# Designing a minibinder against a bacterial SUI1 domain-containing protein

The target was a bacterial SUI1 domain-containing protein, with this sequence: MSNERLVYSTSSGSQKKESKAKTHSPAAGPTKMRLETKGRGGRAVTVLWNMPFSEADIRSLMKDVQAKKACGATFKDGRIEFQGDICEAVTAYFAEKSLKVVRAGG

The starting design was an 87-residue minibinder: SPPIKKIILNSKDIDLEIDIYKEKDGKTYQLDLDLENKKEKESFSVVKIKDKKELEKTTKKAIEFYEEVIKKGYKGSLDENLEKYLQ

The two are predicted to dock like this:
């Protein structure tokens, strides 16, 4: 199956977007995790921060977890918010990779 | 394995990428939706597992959502708005 690319721009100006891929400084670690509630409905989110990984590795981790849980996730400012209470799944993923994650108090 | 279909929609502030993978059972599909808000420097992604009928419906809704956001803007959070729209 061939890959199909569709490029769609609605702005009046074409914009060449250079990746501002900073080879950033990963956080010090260890990765921290906390279950939080968001919004008026009190929806659960699982938050990760302080990750000692590159952005590329963080995004790969997100995709791996999301594929197992079929969930959404937001990434901003070095923080991941997974939809739902998936602390157990995240802990299992980190254990499988021999990576440390610490459950922070709420 | 590589995606069987990839759709990329770009705009000034917001990009949407849709990657579709065929699952091992040959009957269901993994749908990866990646929404990047370049203005807020925030990305949102969601993974869905759908059969073929629901796959096409969900893909169409994601494109419609994106086009509506680009044309009319949005209020609140894009991730919650997208999830609600895909319901």
């Amino acid at each position: 199956m061939s890959n199909e690319r569709l490029v769609y721009s609605t702005s009046s100006g074409s914009q060449k977007k250079e990746s501002k891929a900073k080879t950033h400084s990963p956080a010090a670690g260890p990765t921290k995790m906390r279950l939080e509630t968001k919004g008026r409905g009190g929806r659960a989110v699982t938050v990760l921060w302080n990750m000692p990984f590159s952005e590329a590795d963080i995004r790969s981790l997100m995709k791996d977890v999301q594929a197992k849980k079929a969930c959404g996730a937001t990434f901003k400012d070095g923080r991941i918010e997974f939809q739902g209470d998936i602390c157990e799944a995240v802990t299992a993923y980190f254990a499988e990779k021999s990576l440390k994650v610490v459950r922070a108090g709420g | 394995s590589p995606p069987i279909k990839k759709i990329i929609l770009n705009s000034k502030d917001i990009d949407l990428e849709i990657d579709i993978y065929k699952e091992k059972d040959g009957k269901t599909y993994q749908l990866d939706l990646d929404l990047e808000n370049k203005k807020e420097k925030e990305s949102f992604s969601v993974v869905k597992i759908k059969d073929k009928k629901e796959l096409e419906k969900t893909t169409k809704k994601a494109i419609e959502f994106y086009e509506e956001v680009i044309k009319k803007g949005y209020k609140g959070s894009l991730d919650e708005n997208l999830e609600k729209y895909l319901q």

The target site included a strand running from Gly72 to Lys76, a helix bearing Arg59, Met62, Lys63, Gln66 and Ala67, and part of the N-terminal segment between Arg5 and Lys17. It offered backbone hydrogen-bonding groups, hydrophobic side chains and several positive charges.

All structures and outcomes described here were computed, and binding was never measured. The starting design could not be placed on the target with confidence. Each variant was made from the best design so far, and its mutations were carried forward only if it improved on that design.

## 1. Ser43Tyr and Leu78Phe

The Ser43Tyr and Leu78Phe changes together seemed to help predicted binding greatly. The binder now took up a defined position, with Tyr43, in its fourth strand, lying against target Arg59, Met62 and Phe75 and hydrogen bonding to Phe75 backbone to backbone. An aromatic ring plausibly covered this largely nonpolar patch as serine could not. Phe78, in the binder's second helix, made no lasting target contact, although the paired change left each mutation's share unresolved. Both were carried forward.

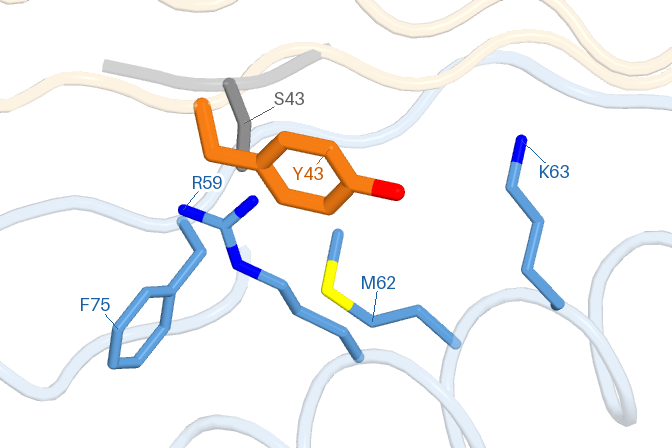
Ser43Tyr beside target Arg59, Met62, Lys63 and Phe75, with the old side chain gray, the new one orange and target residues blue. Throughout, dashed lines are the polar contacts of just the one model drawn; some don't hold up in repeat predictions, and the text doesn't count them.

## 2. Phe44Lys

What Phe44Lys did to predicted binding was weaken it severely. Phe44, in the fourth strand, had rested on target Gly72, Ala73 and Thr74, and with lysine no reliable complex emerged. These small target residues probably left a flat surface better suited to a ring than to a flexible, charged chain.

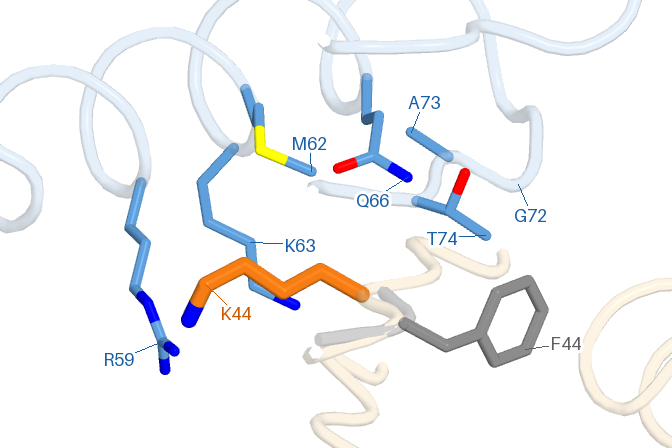
Phe44Lys laid onto the earlier design's pose, near target Gly72, Ala73 and Thr74.

## 3. Val46Ile

Against the target, the Val46Ile form was predicted to perform on a par with the best design so far. Both side chains at this fourth-strand position only grazed target Lys63, Gln66, Cys71 and Gly72, so the extra carbon apparently had little to fill. The binder shifted and its Glu40 gained a salt bridge to target Lys76, without net benefit. Valine was retained.

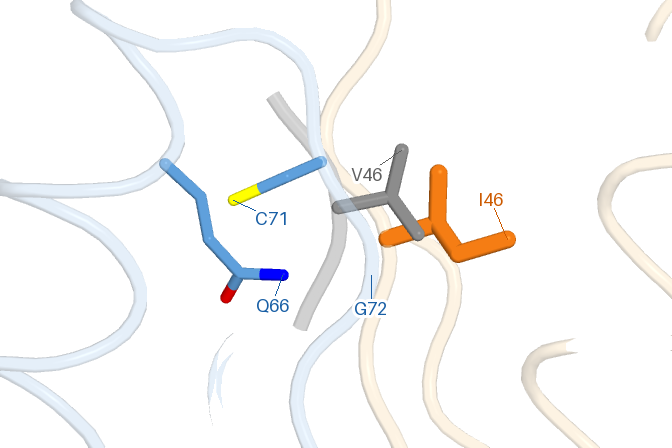
Val46Ile beside target Gln66, Cys71 and Gly72.

## 4. Leu9Phe

The Leu9Phe change seemed to do essentially nothing to predicted binding. Leu9, in the first strand, had lain against target Tyr8, whereas phenylalanine met target Glu4 in a shifted complex. Binder Asp32 also gained a salt bridge to target Lys63. One arrangement appeared to replace another of similar worth, and leucine stayed.

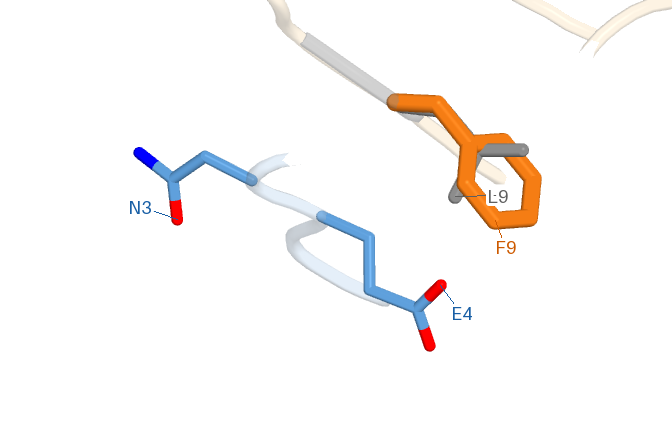
Leu9Phe near target Asn3 and Glu4, with the old binder laid onto the new pose.

## 5. Ser45Thr

The effect of Ser45Thr on modelled binding was to weaken it sharply. Ser45, in the fourth strand, had hydrogen bonded to target Lys63 and Gln66, while its backbone bonded to Gln66 and paired with that of Ala73. Threonine kept the hydroxyl, yet the binder's placement became uncertain. Its added methyl group may have crowded this junction of the target's helix and strand.

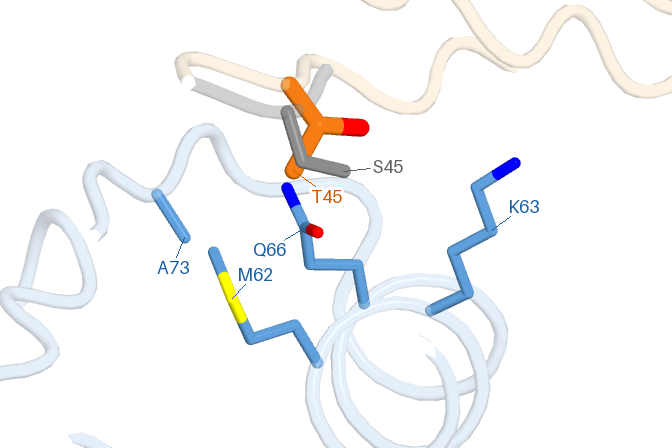
Ser45Thr beside target Met62, Lys63, Gln66 and Ala73.

## 6. Pro2Tyr and Tyr43Trp

The form carrying Pro2Tyr and Tyr43Trp was predicted to perform far worse than the best design so far, and it had no dependable binding mode. Pro2, in a loop, had made no consistent target contact, while Tyr43 had covered target Arg59, Met62 and Phe75. Tryptophan may have been too bulky there, but neither mutation was tested alone.

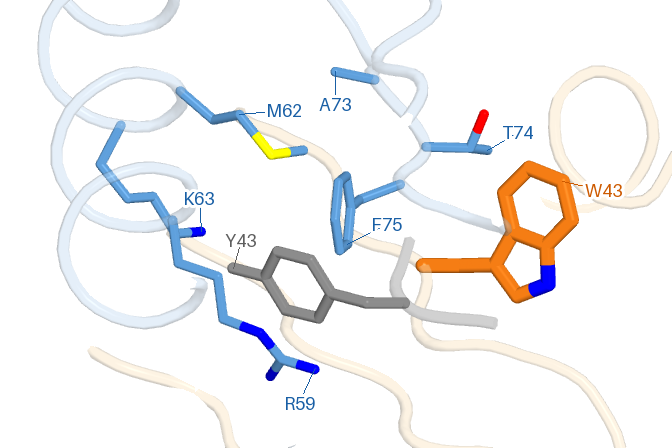
Tyr43Trp laid onto the earlier design's pose, near target Arg59, Met62 and Phe75.

## 7. Lys38Leu

The Lys38Leu change seemed to hurt predicted binding badly. This loop lysine had only brushed target Gln15, yet with leucine the binder could not be reliably positioned. So faint a contact did not explain the loss.

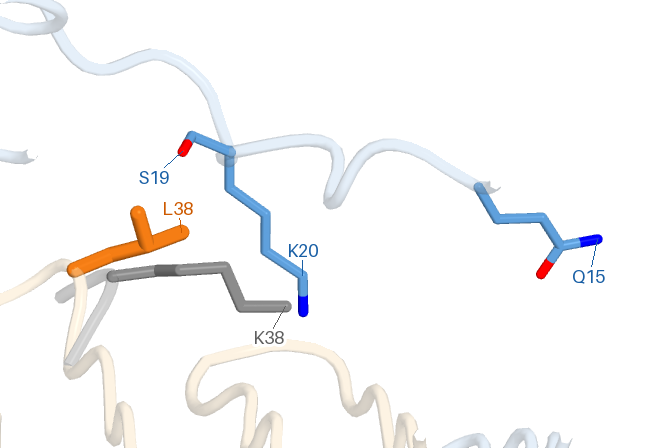
Lys38Leu beside target Gln15, Ser19 and Lys20.

## 8. Leu9His and Glu36Asp

What Leu9His and Glu36Asp did to computed binding was weaken it greatly, leaving no well-defined complex. Leu9 had touched target Tyr8. Glu36, in the third strand, had formed a salt bridge with target Arg59 while lying near the like-charged Glu55. Histidine is more polar than leucine, and aspartate has less reach than glutamate, so either or both could have been responsible.

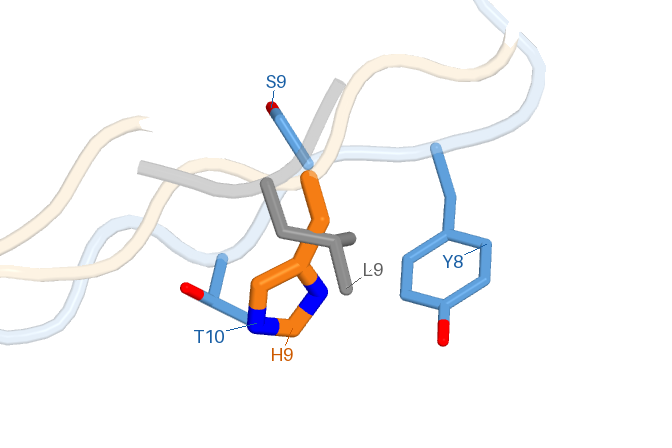
Leu9His laid onto the earlier design's pose, near target Tyr8, Ser9 and Thr10.

## 9. Lys6Tyr and Val47Leu

Against the target, the form with Lys6Tyr and Val47Leu was predicted to fare far worse than the best design so far. Lys6, in the first strand, had skimmed target Leu6 and Val7, and Val47, in the fourth, had pressed against Gln66. The variant found no convincing placement. Losing a strand-favoring valine might have mattered, but its effect could not be separated from that of the new tyrosine.

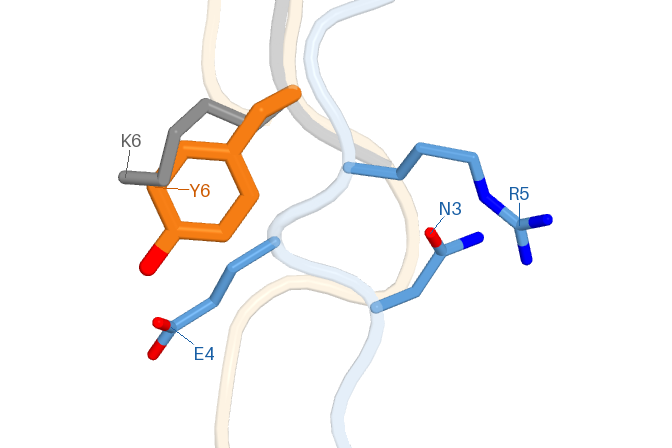
Lys6Tyr laid onto the earlier design's pose, near target Asn3, Glu4 and Arg5.

## 10. Lys12Leu

The Lys12Leu change seemed to do great harm to modelled binding. Lys12, in a loop, had made only glancing contact with target Ser12 and Gln15, but leucine left the complex unresolved. As at position 38, the contacts offered no clear reason.

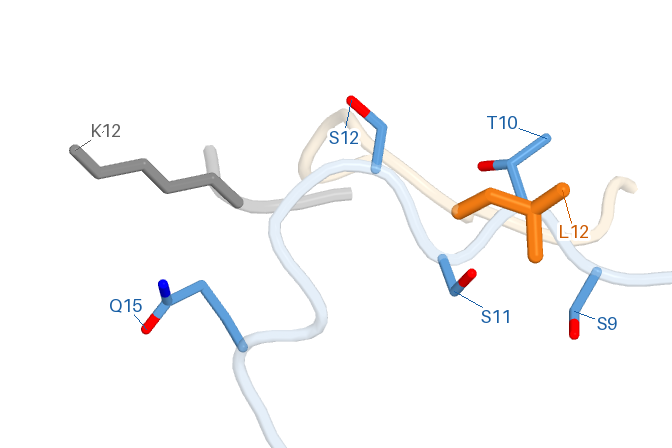
Lys12Leu laid onto the earlier design's pose, near target Thr10, Ser12 and Gln15.

## 11. Tyr43Met

What Tyr43Met did to predicted binding was weaken it drastically. With methionine in place of the ring that had covered target Arg59, Met62 and Phe75, the binder lost its defined position. This single mutation suggested that hydrophobicity was not enough, and that tyrosine's flat shape or its hydroxyl mattered.

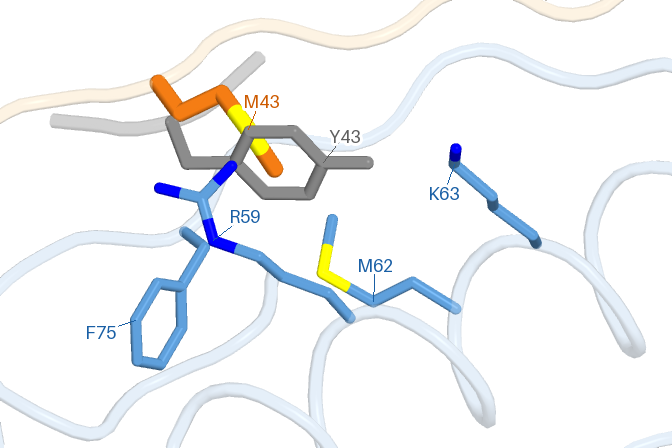
Tyr43Met beside target Arg59, Met62, Lys63 and Phe75.

## 12. Ser11Gln and Tyr43Ser

The form with Ser11Gln and Tyr43Ser performed far worse in the prediction than the best design so far. Ser11, in a loop, had lightly touched target Thr10, Ser12 and Gln15, and restoring Ser43 removed the ring from the patch around target Met62. Like the starting design, this variant could not be confidently placed, despite retaining Phe78. That fitted a need for Tyr43, although Ser11Gln may have contributed.

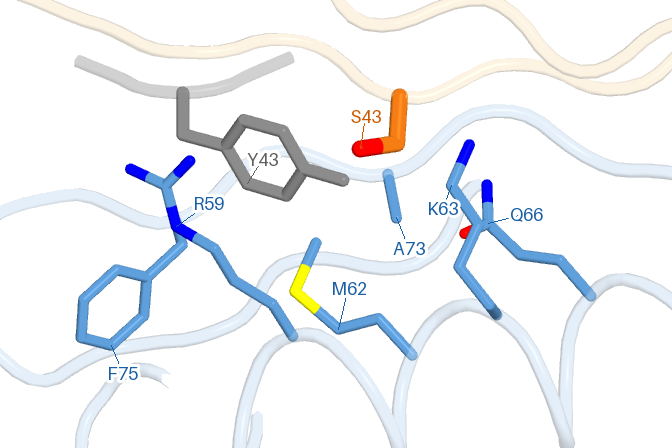
Tyr43Ser laid onto the earlier design's pose, near target Arg59, Met62 and Phe75.

## 13. Ile4Glu and Lys12His

The Ile4Glu and Lys12His changes seemed to hurt predicted binding severely. Ile4, in the first strand, had made no regular target contact, whereas the new glutamate grazed the target's own Glu4. His12 lost the lysine's light contacts with target Ser12 and Gln15.

The binder moved, and its Asp79 gained a salt bridge to target Lys38 but approached the like-charged target Glu81. Binder Glu36 lost its salt bridge to Arg59, and binder Asp32 and Phe44 lost their packing against Lys63 and Gly72, respectively. These losses probably outweighed the gain, though neither mutation could be singled out.

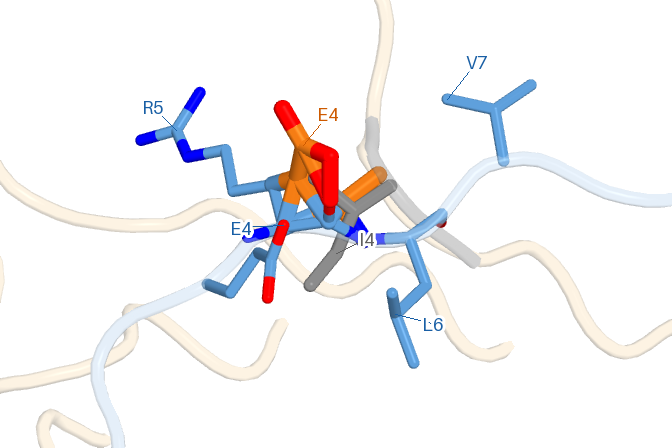
Ile4Glu near target Glu4, Arg5, Leu6 and Val7, with the old binder laid onto the new pose.

## 14. Tyr43Gln

The effect of Tyr43Gln on computed binding was to weaken it greatly, and no trustworthy complex remained. Glutamine can hydrogen bond but offers no aromatic face to target Arg59, Met62 and Phe75. Taken with the methionine, serine and tryptophan variants, this suggested a preference for a ring of about tyrosine's size.

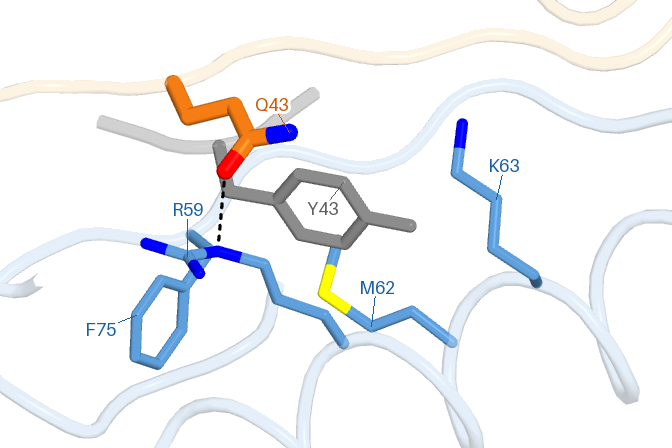
Tyr43Gln beside target Arg59, Met62, Lys63 and Phe75.

## 15. Lys5Phe

Against the target, the Lys5Phe form was predicted to perform better than the best design so far. Lys5, in the first strand, had made no persistent target contact, but phenylalanine settled against target Tyr8, probably adding favorable packing between rings. Binder Glu40 also gained a salt bridge to target Lys76, although that pairing had appeared in variant 3 without an improvement. Phe5 was carried forward.

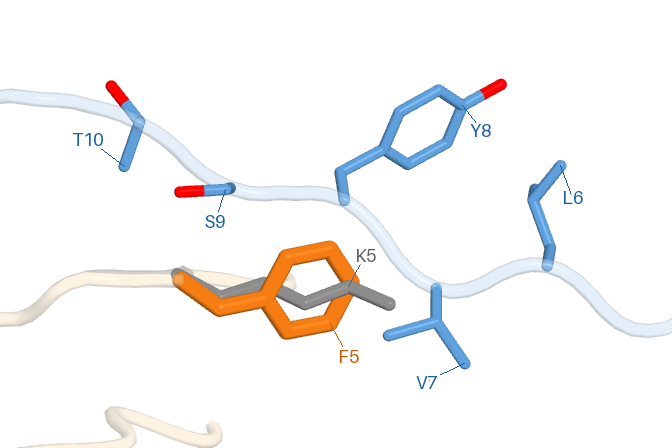
Lys5Phe near target Val7, Tyr8 and Ser9, with the old binder laid onto the new pose.

## 16. Lys22Arg

The Lys22Arg change seemed to help predicted binding. Neither side chain at this second-strand position kept in contact with the target, and the charge was unchanged, so the interface did not account for the gain. Arg22 was carried forward.

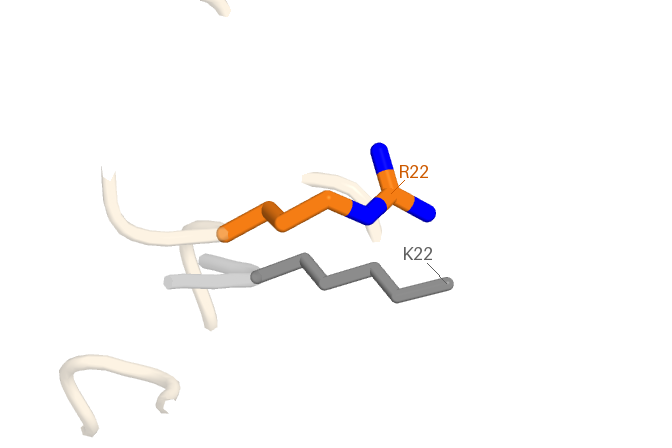
Lys22Arg, with no target residue close enough to be drawn.

## 17. Val47Ile

What Val47Ile did to predicted binding was weaken it sharply. In the best design so far, Val47 had nestled against target Lys63, Gln66 and Ala67, whereas isoleucine held no steady contact. The binder shifted, and target Lys63 lost both its packing with binder Asp32 and its hydrogen bond to the backbone of binder Leu33. Space against the helix was probably too tight for an extra carbon, which would also fit the leucine in variant 9. Valine was retained.

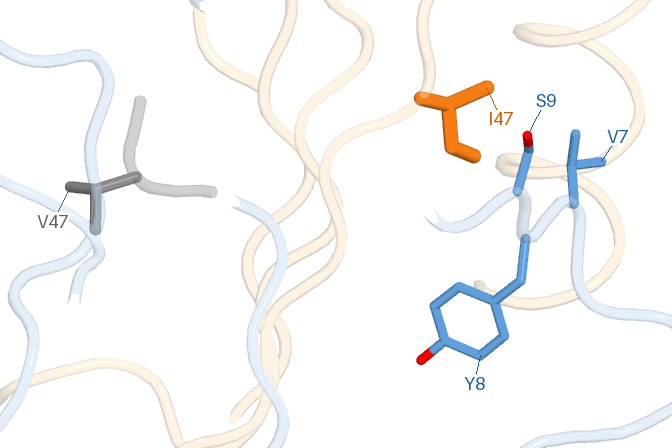
Val47Ile, with the old binder laid onto the new pose and target Val7, Tyr8 and Ser9 drawn.

## The final design and what the target favors

The best design overall was variant 16, which carried Lys5Phe, Lys22Arg, Ser43Tyr and Leu78Phe. Its interface was modelled with confidence, and it was predicted to bind far better than the starting design.

Its sequence was: SPPIFKIILNSKDIDLEIDIYREKDGKTYQLDLDLENKKEKEYFSVVKIKDKKELEKTTKKAIEFYEEVIKKGYKGSFDENLEKYLQ

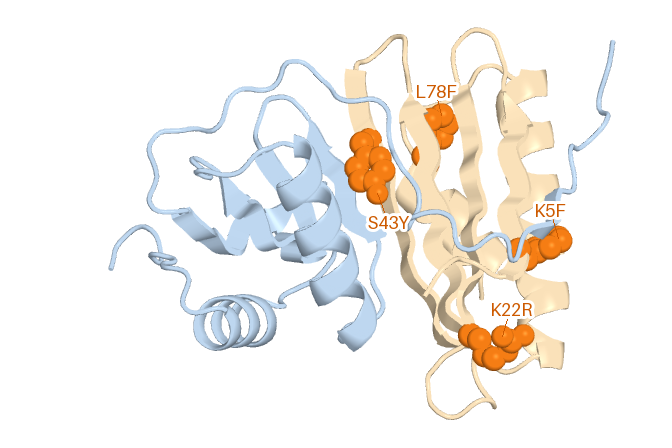
The final complex, with the target pale blue, the binder pale orange and the side chains that differ from the start as orange spheres.

The predictions favored an interface built on the binder's fourth strand, paired through its backbone with target Ala73 and Phe75. They preferred tyrosine at binder position 43 against target Arg59, Met62 and Phe75, and phenylalanine at 44 over target Gly72 to Thr74. Facing the target helix, they favored compact side chains: a hydrogen-bonding serine at 45 and valine at 47.

Around this core, acidic binder residues met basic target residues in modelled salt bridges: Asp19 with Lys17, Asp34 with Lys17 and Lys63, Glu36 with Arg59, Glu40 with Lys76, and Glu80 with Arg43. The binder's first strand engaged the target's N-terminal segment, where phenylalanine was favored over lysine at binder position 5. In the final complex, Phe5 lay against target Ser9, and binder Lys6 paired with the backbone of target Tyr8. Arginine was favored at binder position 22, for no evident reason.

The predictions argued against replacing the binder's rings at 43 and 44, adding bulk at 45 or 47, and exchanging the loop lysines at 12 and 38 for leucine. They tolerated isoleucine at 46 and phenylalanine at 9, but gave neither an advantage.